The binder covers a helical face of the bacterial DNA-binding transcriptional regulator BolA, along with the adjoining loop and the edge of a neighbouring β-sheet. It is an antibody Fv whose heavy-chain loops gather around one end of the helix, with CDR-H3 reaching over to the strands, while its light-chain loops lie farther along the helix. All structures and binding changes described here are computational predictions, not experimental observations.

Target sequence: MTTTTTRKDSIQSKLLHALAPVHLDVENESRMHSVPVGSETHFKVLVVSEAFRGLSPVERHRRVNEILREEFRAGLHALTIRAMTPDEWERQGGAGFQSPACLGGSKADPGAKSG

Starting Fv: VH: EVQLVESGGGLVQPGGSLRLSCAASGFTFSDSEMHWVRQAPGKGLEWVASIDLYSRRTYYADSVKGRFTISADTSKNTAYLQMNSLRAEDTAVYYCARTNVPEWGQPIIYYWGQGTLVTVSS VL: DIQMTQSPSSLSASVGDRVTITCRASQSISSFLAWYQQKPGKAPKLLIYSASTLQSGVPSRFSGSRSGTDFTLTISSLQPEDFATYYCQQSFSLPYTFGEGTKVEIK

Backbone model:
Amino acid sequence: MTTTTTRKDSIQSKLLHALAPVHLDVENESRMHSVPVGSETHFKVLVVSEAFRGLSPVERHRRVNEILREEFRAGLHALTIRAMTPDEWERQGGAGFQSPACLGGSKADPGAKSG
Amino acid sequence: EVQLVESGGGLVQPGGSLRLSCAASGFTFSDSEMHWVRQAPGKGLEWVASIDLYSRRTYYADSVKGRFTISADTSKNTAYLQMNSLRAEDTAVYYCARTNVPEWGQPIIYYWGQGTLVTVSS
Amino acid sequence: DIQMTQSPSSLSASVGDRVTITCRASQSISSFLAWYQQKPGKAPKLLIYSASTLQSGVPSRFSGSRSGTDFTLTISSLQPEDFATYYCQQSFSLPYTFGEGTKVEIK
């Protein structure tokens, strides 16, 4: 069946099957964390699908989390999600893939503290 | 500044009714997920109901289904909990709470009001 | 519904002690677990989300960890202001459910 399916491949396959997205980006961000090289624990996902129509941001997160339930069970530790309908994505000019850096949770920049 | 202010608590007899209000400010109310969470005296936290203001879907704990109704008026930035057929076990402090959903990230109940006390007693 | 079993129900410890509180989920909830601190007469305050991510402004003596469906809140060196009740809460699916709470009393 598999010759060693990566978690990235599994995430892509599950999201494609469940959501039929018009746009899908999946990026392994594990190297930005204190984990071994080659780890598959932290991912960033941009998913654009008509299936999100009528769902709130919270509901879209729940949908993606349920689709990826087995991945979370198998070691996916953190998932950063941006979920949009095609209309929303087009209004943002097909906005690119951005995620905040994750390095164990603190913002070290003193000037970034609230005013 | 995000603020949630509950009101409408009080003393009511078993079988009575009461409506709680949660006045909200400091965030976009119309696409929020709002919750009522209660805490009986000396007891833990119990989720009661949620409303998603974008989809208008509502959700209830089994203990309150058919008796409580969550609603909201977006023109007043206010969520409500209509409580009917009240029972002694509904006695609690009722907190209003809001899920924070960053554009990138995870849903989190982060903002809480200070609570309003409902006492159901003969 | 997902049940959250929290233990112990209460504990007493001295300033400086290491304190550990646990929650077990009745089924997989991934990493969608939050820890709240509640002081008497106050609303709950978020300490940790996503099982191990420390909320901004929370002291670094608080930490969270996960092993399967078992989750742990650790206070590495207990301080007087840590006297409170602590709750875990799963946010994987509705209905959201809380642990029964752990009251931490300082000797």
């Amino acid at each position: 069946m598999t010759t060693t399916t990566t978690r990235k491949d599994s995430i892509q396959s599950k999201l494609l099957h469940a959501l039929a997205p018009v746009h899908l980006d999946v990026e392994n961000e594990s190297r930005m964390h204190s984990v071994p090289v080659g780890s598959e624990t932290h991912f960033k996902v941009l998913v654009v699908s008509e299936a999100f129509r009528g769902l709130s941001p919270v509901e879209r997160h729940r949908r993606v989390n349920e689709i990826l339930r087995e991945e979370f069970r198998a070691g996916l530790h953190a998932l950063t999600i941006r979920a949009m309908t095609p209309d929303e994505w087009e209004r943002q000019g097909g906005a690119g893939f951005q995620s905040p850096a994750c390095l164990g949770g603190s913002k070290a920049d003193p000037g970034a503290k609230s005013g | 500044e995000v603020q949630l202010v509950e009101s409408g608590g009080g003393l009511v007899q078993p079988g009575g009714s009461l409506r709680l209000s949660c006045a909200a400010s400091g965030f976009t109310f119309s696409d929020s997920e709002m919750h009522w969470v209660r805490q009986a005296p000396g007891k833990g936290l119990e989720w009661v109901a949620s409303i998603d203001l974008y989809s208008r879907r509502t959700y209830y704990a089994d203990s309150v289904k058919g008796r409580f109704t969550i609603s909201a008026d977006t023109s007043k930035n206010t969520a409500y909990l209509q409580m009917n057929s009240l029972r002694a076990e509904d006695t609690a402090v009722y907190y209003c709470a809001r899920t924070n959903v960053p554009e990138w990230g995870q849903p989190i109940i982060y903002y809480w009001g200070q609570g309003t006390l409902v006492t159901v007693s003969s | 519904d997902i049940q959250m079993t929290q233990s112990p129900s209460s504990l007493s410890a001295s300033v400086g002690d290491r304190v550990t509180i646990t929650c077990r989920a009745s089924q997989s909830i991934s990493s969608f677990l939050a820890w709240y601190q509640q002081k008497p007469g106050k609303a709950p305050k978020l300490l940790i989300y996503s099982a191990s991510t420390l909320q901004s402004g929370v002291p670094s003596r608080f930490s969270g960890s996960r092993s399967g469906t078992d989750f742990t809140l650790t206070i590495s060196s207990l301080q007087p202001e840590d006297f409170a009740t602590y709750y875990c809460q799963q946010s994987f699916s509705l209905p959201y459910t809380f642990g029964e709470g752990t009251k931490v009393e300082i000797k």

Residues are numbered sequentially along each chain, not by an antibody scheme. Each mutant is built from and compared with the parent sequence, meaning the best design up to that point.

With heavy-chain S55Y and W104L applied, binding to the target is predicted to be reduced. In the parent sequence, heavy-chain S55 hydrogen-bonds to target E59, and heavy-chain W104 lies against target K44, V45, L46, T80, I81, R82 and F97. The mutant cannot be placed reliably, so its contacts are unknown and neither substitution can be singled out.

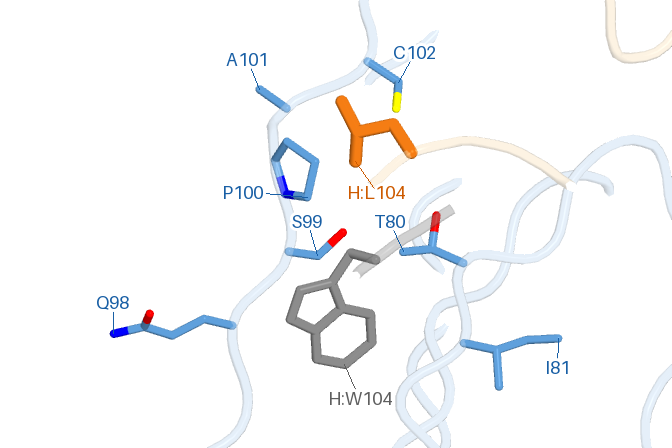
Heavy-chain W104L laid onto the parent pose near target T80, I81 and Q98 to C102, with the old side chain gray, the new one orange and target residues blue. The close-ups each come from a single predicted structure, whose polar contacts are dashed; the discussion ignores those that don't recur across predictions.

Introducing heavy-chain W104R leaves predicted affinity about unchanged, and the parent sequence stays. The broad indole packing gives way to a positive charge close to target K44 and R82. The pose shifts, and heavy-chain E103 loses its salt bridge to target R82. These changes look unfavorable, so the contacts do not explain why arginine is tolerated.

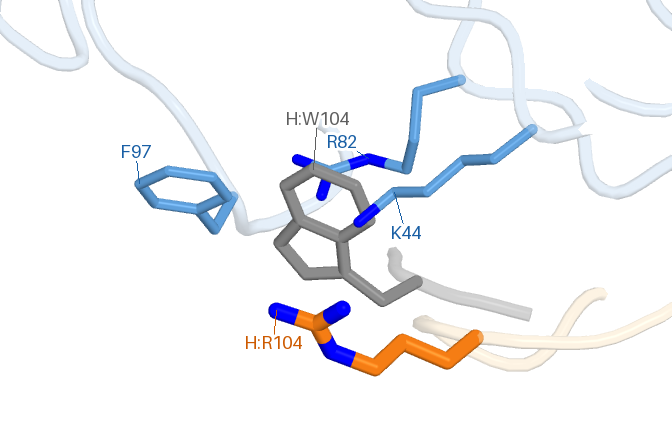
Heavy-chain W104R beside target K44, R82 and F97, with the old binder laid onto the new pose.

Following heavy-chain N100E and light-chain S30F, the target is expected to be bound better than by the parent sequence. Light-chain S30 meets only target F72, whereas phenylalanine spans R69, F72 and R73, where an aromatic ring and two long arginine side chains plausibly offer it a packing surface. Heavy-chain position 100 goes from no steady contact to grazing target K113.

The pose also shifts. Heavy-chain D31 now meets target P57, heavy-chain W104 reaches target E29, and heavy-chain E103 trades its salt bridge with target R82 for a backbone hydrogen bond to T80. Heavy-chain Y59 and V101 let go of target E59 and P57, respectively. This mutant cannot divide the credit between its substitutions, and both are carried forward.

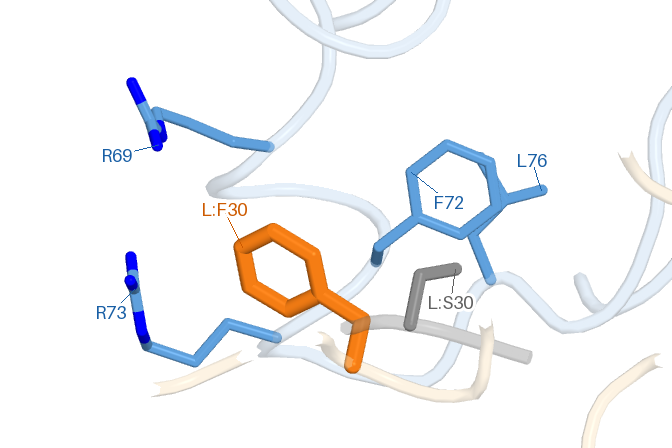
Light-chain S30F with target R69, F72, R73 and L76.

If heavy-chain G26A and Y110L are made, modelled binding is compromised. Neither position has a steady target contact before or after. Elsewhere, heavy-chain Q106 gains a hydrogen bond to target N65, and heavy-chain D31 leaves target P57. An indirect effect on loop shape is possible, but the contacts give no clear cause.

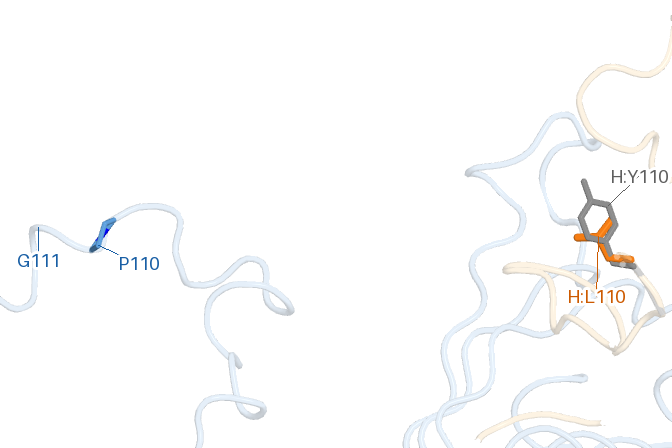
Heavy-chain Y110L with target P110 and G111.

The heavy-chain E33W mutant's predicted affinity decreases sharply. The parent glutamate, in CDR-H1, forms a salt bridge with target R62, and the mutant has no dependable pose. Tryptophan cannot supply that charge pairing, and its bulk is probably hard to fit against the helix.

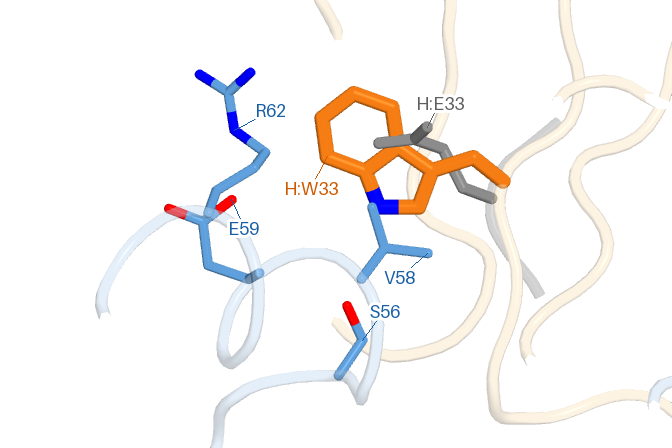
Heavy-chain E33W with target S56, V58, E59 and R62.

Status of heavy-chain P102W: computed affinity greatly diminished versus the parent sequence. The proline has no steady target contact, while tryptophan rests on target A108, D109 and P110. In the shifted pose, heavy-chain D31, T99 and V101 lose their respective contacts with target P57, V58 and H61, although heavy-chain V101, E103 and W104 pick up target P57, R82 and I81. Proline restricts the backbone, so it may serve to hold CDR-H3 in shape.

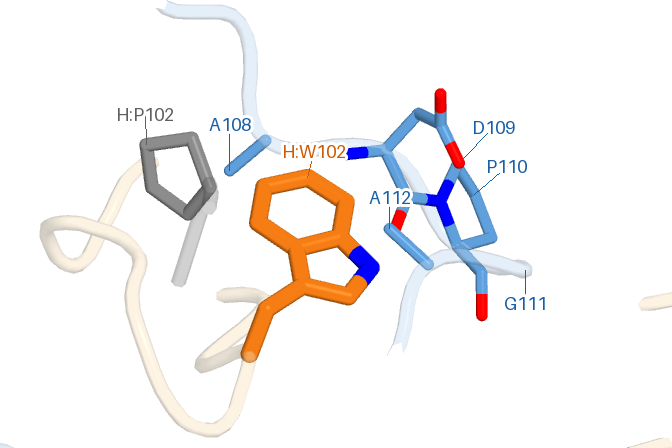
Heavy-chain P102W near target A108 to A112, with the old binder laid onto the new pose.

With light-chain F92L applied, binding is predicted to be enhanced, and the substitution joins the parent sequence. This CDR-L3 phenylalanine touches target N65 and R69 in the starting design, but by this stage it has no steady contact, and leucine makes none either. The contacts leave the gain unexplained.

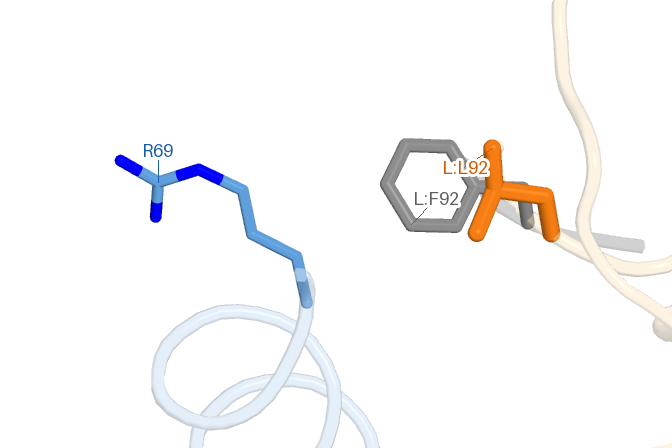
Light-chain F92L with target R69.

Introducing heavy-chain G105Q greatly decreases predicted affinity. The glycine backbone hydrogen-bonds to target H61 and to the backbone of strand residue L79, whereas glutamine only brushes H61. As the pose shifts, heavy-chain E103 and W104 lose target T80 and E29, respectively, and both engage target R82. The likely reading is that lying so close to the strand needs glycine's small size or backbone freedom.

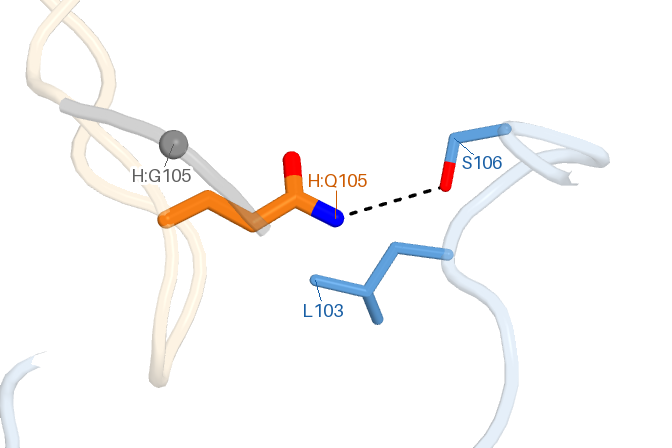
Heavy-chain G105Q near target L103 and S106, with the old binder laid onto the new pose.

Following heavy-chain S55T and W104F, the target is expected to be bound worse than by the parent sequence. Threonine loses the serine's hydrogen bond to target E59 and only skims that area. Phenylalanine keeps the tryptophan's packing on target H33, H42, A78, L79 and T80 but misses E29 and F43. The pose shifts, and new hydrogen bonds from light-chain S31, S50 and S52 to target H77 do not make up the difference. Either substitution could be responsible.

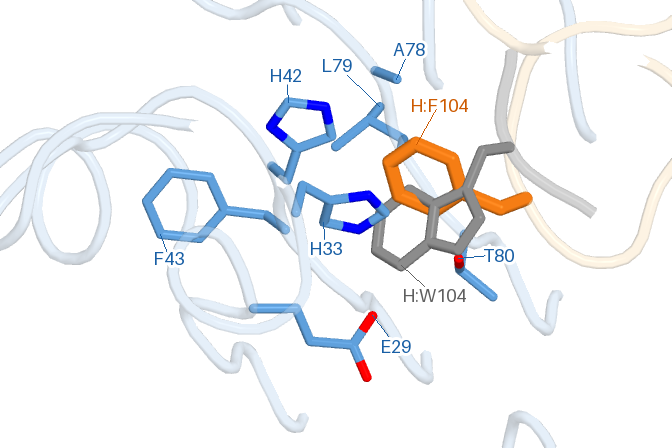
Heavy-chain W104F with target E29, H33, H42, F43 and A78 to T80.

If light-chain F30L is made, modelled binding is compromised. Phenylalanine covers target R69, F72 and R73, but leucine keeps only F72, and the pose shifts. Hydrophobicity alone seems insufficient here, probably because a branched side chain lacks the reach and flat face of a ring.

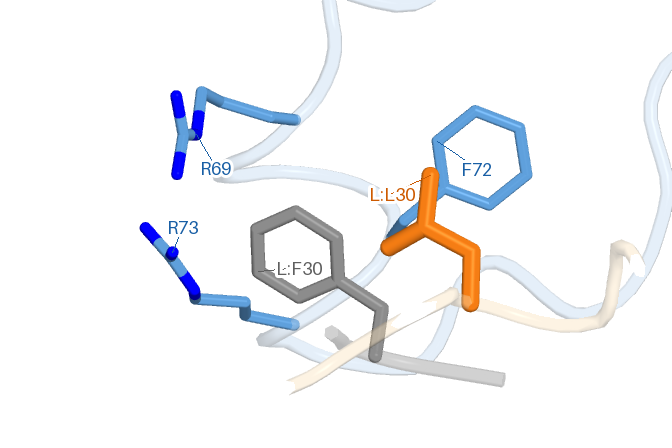
Light-chain F30L with target R69, F72 and R73.

For the mutant with light-chain F30Y and Y96W, predicted affinity is roughly maintained, and the parent sequence stays. Tyrosine at light-chain position 30 covers the same target R69, F72 and R73, consistent with a preference for a ring. At light-chain position 96, a hydrogen bond to target R62 becomes tryptophan packing against that arginine. Both substitutions appear tolerated, though opposing effects could be cancelling.

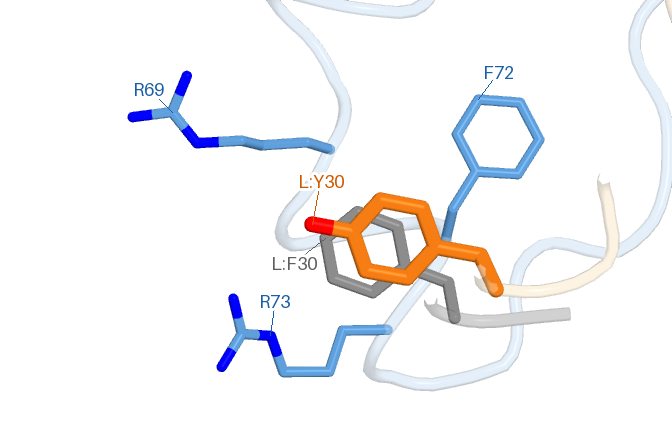
Light-chain F30Y with target R69, F72 and R73.

Status of heavy-chain Q106Y: computed affinity about the same as for the parent sequence, which is kept. Glutamine only grazes target H61 and N65, and tyrosine does likewise while also brushing H77. An added ring seems to bring little where it finds no surface to settle on.

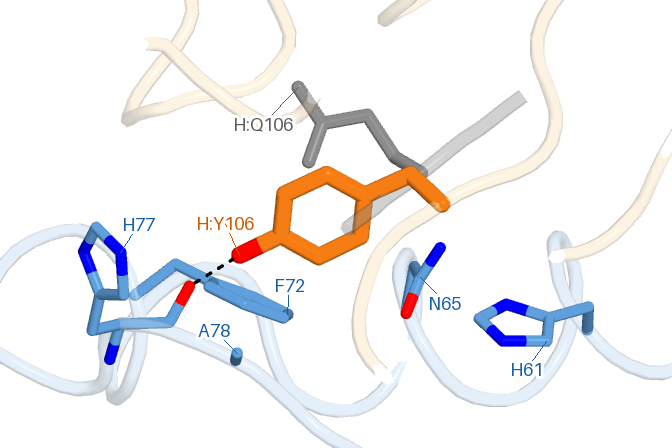
Heavy-chain Q106Y with target H61, N65, F72, H77 and A78.

With light-chain F30S applied, binding is predicted to be greatly reduced. Serine still touches target F72 and hydrogen-bonds to the R69 backbone, but the packing on R69 and R73 is gone. Elsewhere, heavy-chain R57 gains a hydrogen bond to the target G54 backbone, and heavy-chain D31 leaves target P57. This reversion isolates one half of the earlier pair and shows that the phenylalanine matters in its own right. The contribution of heavy-chain N100E remains unknown.

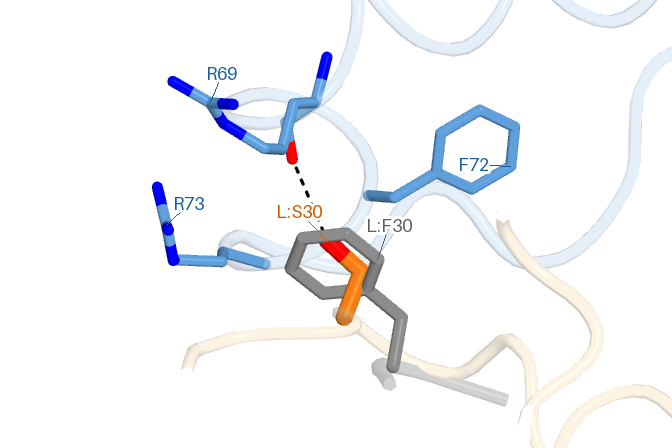
Light-chain F30S with target R69, F72 and R73.

Introducing heavy-chain W104H and light-chain F32N strongly decreases predicted affinity. Histidine hydrogen-bonds to target T80 in place of the tryptophan's wide packing over the strands and nearby loop. Asparagine makes no steady contact where phenylalanine lies against target N65 and F72. The pose shifts, and heavy-chain G105 loses its backbone bond to target L79, while heavy-chain Q106 gains a hydrogen bond to target N65. Lost packing is a plausible cause, but the two sites cannot be separated.

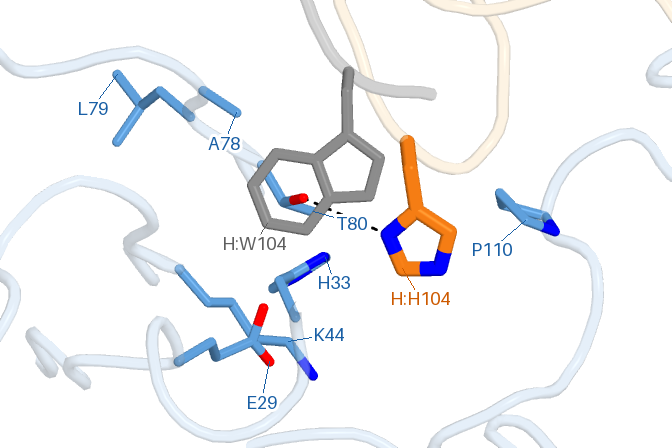
Heavy-chain W104H with target E29, H33, K44, A78 to T80 and P110.

Following heavy-chain Y54F and P107K, the target is expected to be bound far worse than by the parent sequence. The parent tyrosine rests on target G54, L55 and S56, and the proline on target V58 and H61. No trustworthy pose emerges for the mutant. Replacing a rigid nonpolar ring with a long cation is chemically more drastic than removing a hydroxyl, but neither substitution is tested alone.

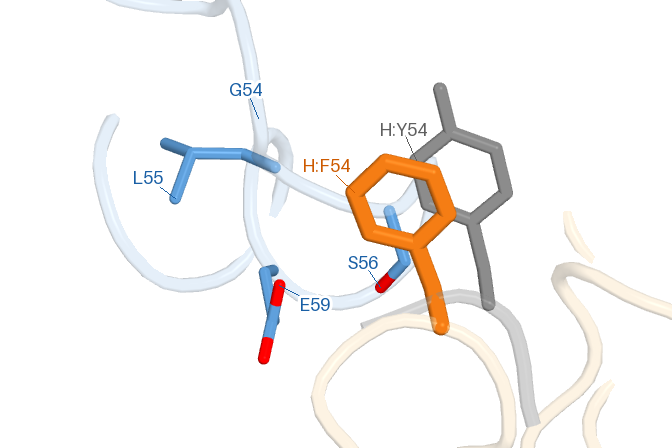
Heavy-chain Y54F with target G54, L55, S56 and E59.

For the mutant with heavy-chain E33D and light-chain F32W, computed affinity decreases. Aspartate keeps the salt bridge to target R62 but lacks the longer glutamate's packing on V58. Tryptophan meets target N65 and F72, just as phenylalanine does. The pose shifts, and heavy-chain D31 leaves target P57. The shorter acid, the larger ring or both may disturb the fit.

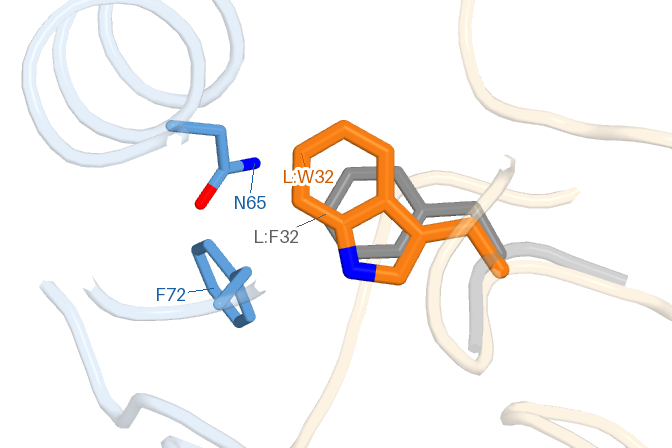
Light-chain F32W with target N65 and F72.

The best design overall carries heavy-chain N100E with light-chain S30F and F92L. It is predicted to bind far better than the starting Fv, and its interface is modelled with moderate confidence.

Final Fv: VH: EVQLVESGGGLVQPGGSLRLSCAASGFTFSDSEMHWVRQAPGKGLEWVASIDLYSRRTYYADSVKGRFTISADTSKNTAYLQMNSLRAEDTAVYYCARTEVPEWGQPIIYYWGQGTLVTVSS VL: DIQMTQSPSSLSASVGDRVTITCRASQSIFSFLAWYQQKPGKAPKLLIYSASTLQSGVPSRFSGSRSGTDFTLTISSLQPEDFATYYCQQSLSLPYTFGEGTKVEIK

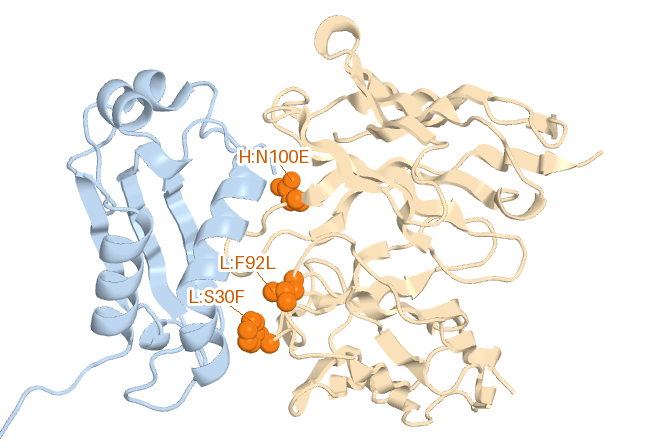
The whole final complex, with the target pale blue, the binder pale orange and the side chains that differ from the start as orange spheres.

Against this target, the predictions most clearly favor an aromatic ring at light-chain position 30, lying across target R69, F72 and R73. Phenylalanine serves, tyrosine appears acceptable, leucine is worse and serine is far worse. Nearby, light-chain F32 covers target N65 and F72, and leucine is preferred to phenylalanine at light-chain position 92 for no evident contact reason.

Along the helix, the favored design pairs target R62 with a glutamate at heavy-chain position 33 and a hydrogen bond from light-chain Y96. Heavy-chain S55 and R57 give target E59 a hydroxyl and a positive charge. Compact heavy-chain T99, V101 and P107 cover the patch formed by target V58 and H61, and heavy-chain Y54 lies on the preceding target loop.

At the sheet edge, the predictions favor glycine at heavy-chain position 105, bonded to the target L79 backbone, with proline kept at heavy-chain position 102. Heavy-chain W104 packs broadly here, but it is not shown to be essential: arginine does about as well in the starting design, and its other replacements all come with a second substitution. The changes to avoid are tryptophan at heavy-chain position 33 or 102, a sizeable side chain at heavy-chain position 105, and loss of the ring at light-chain position 30.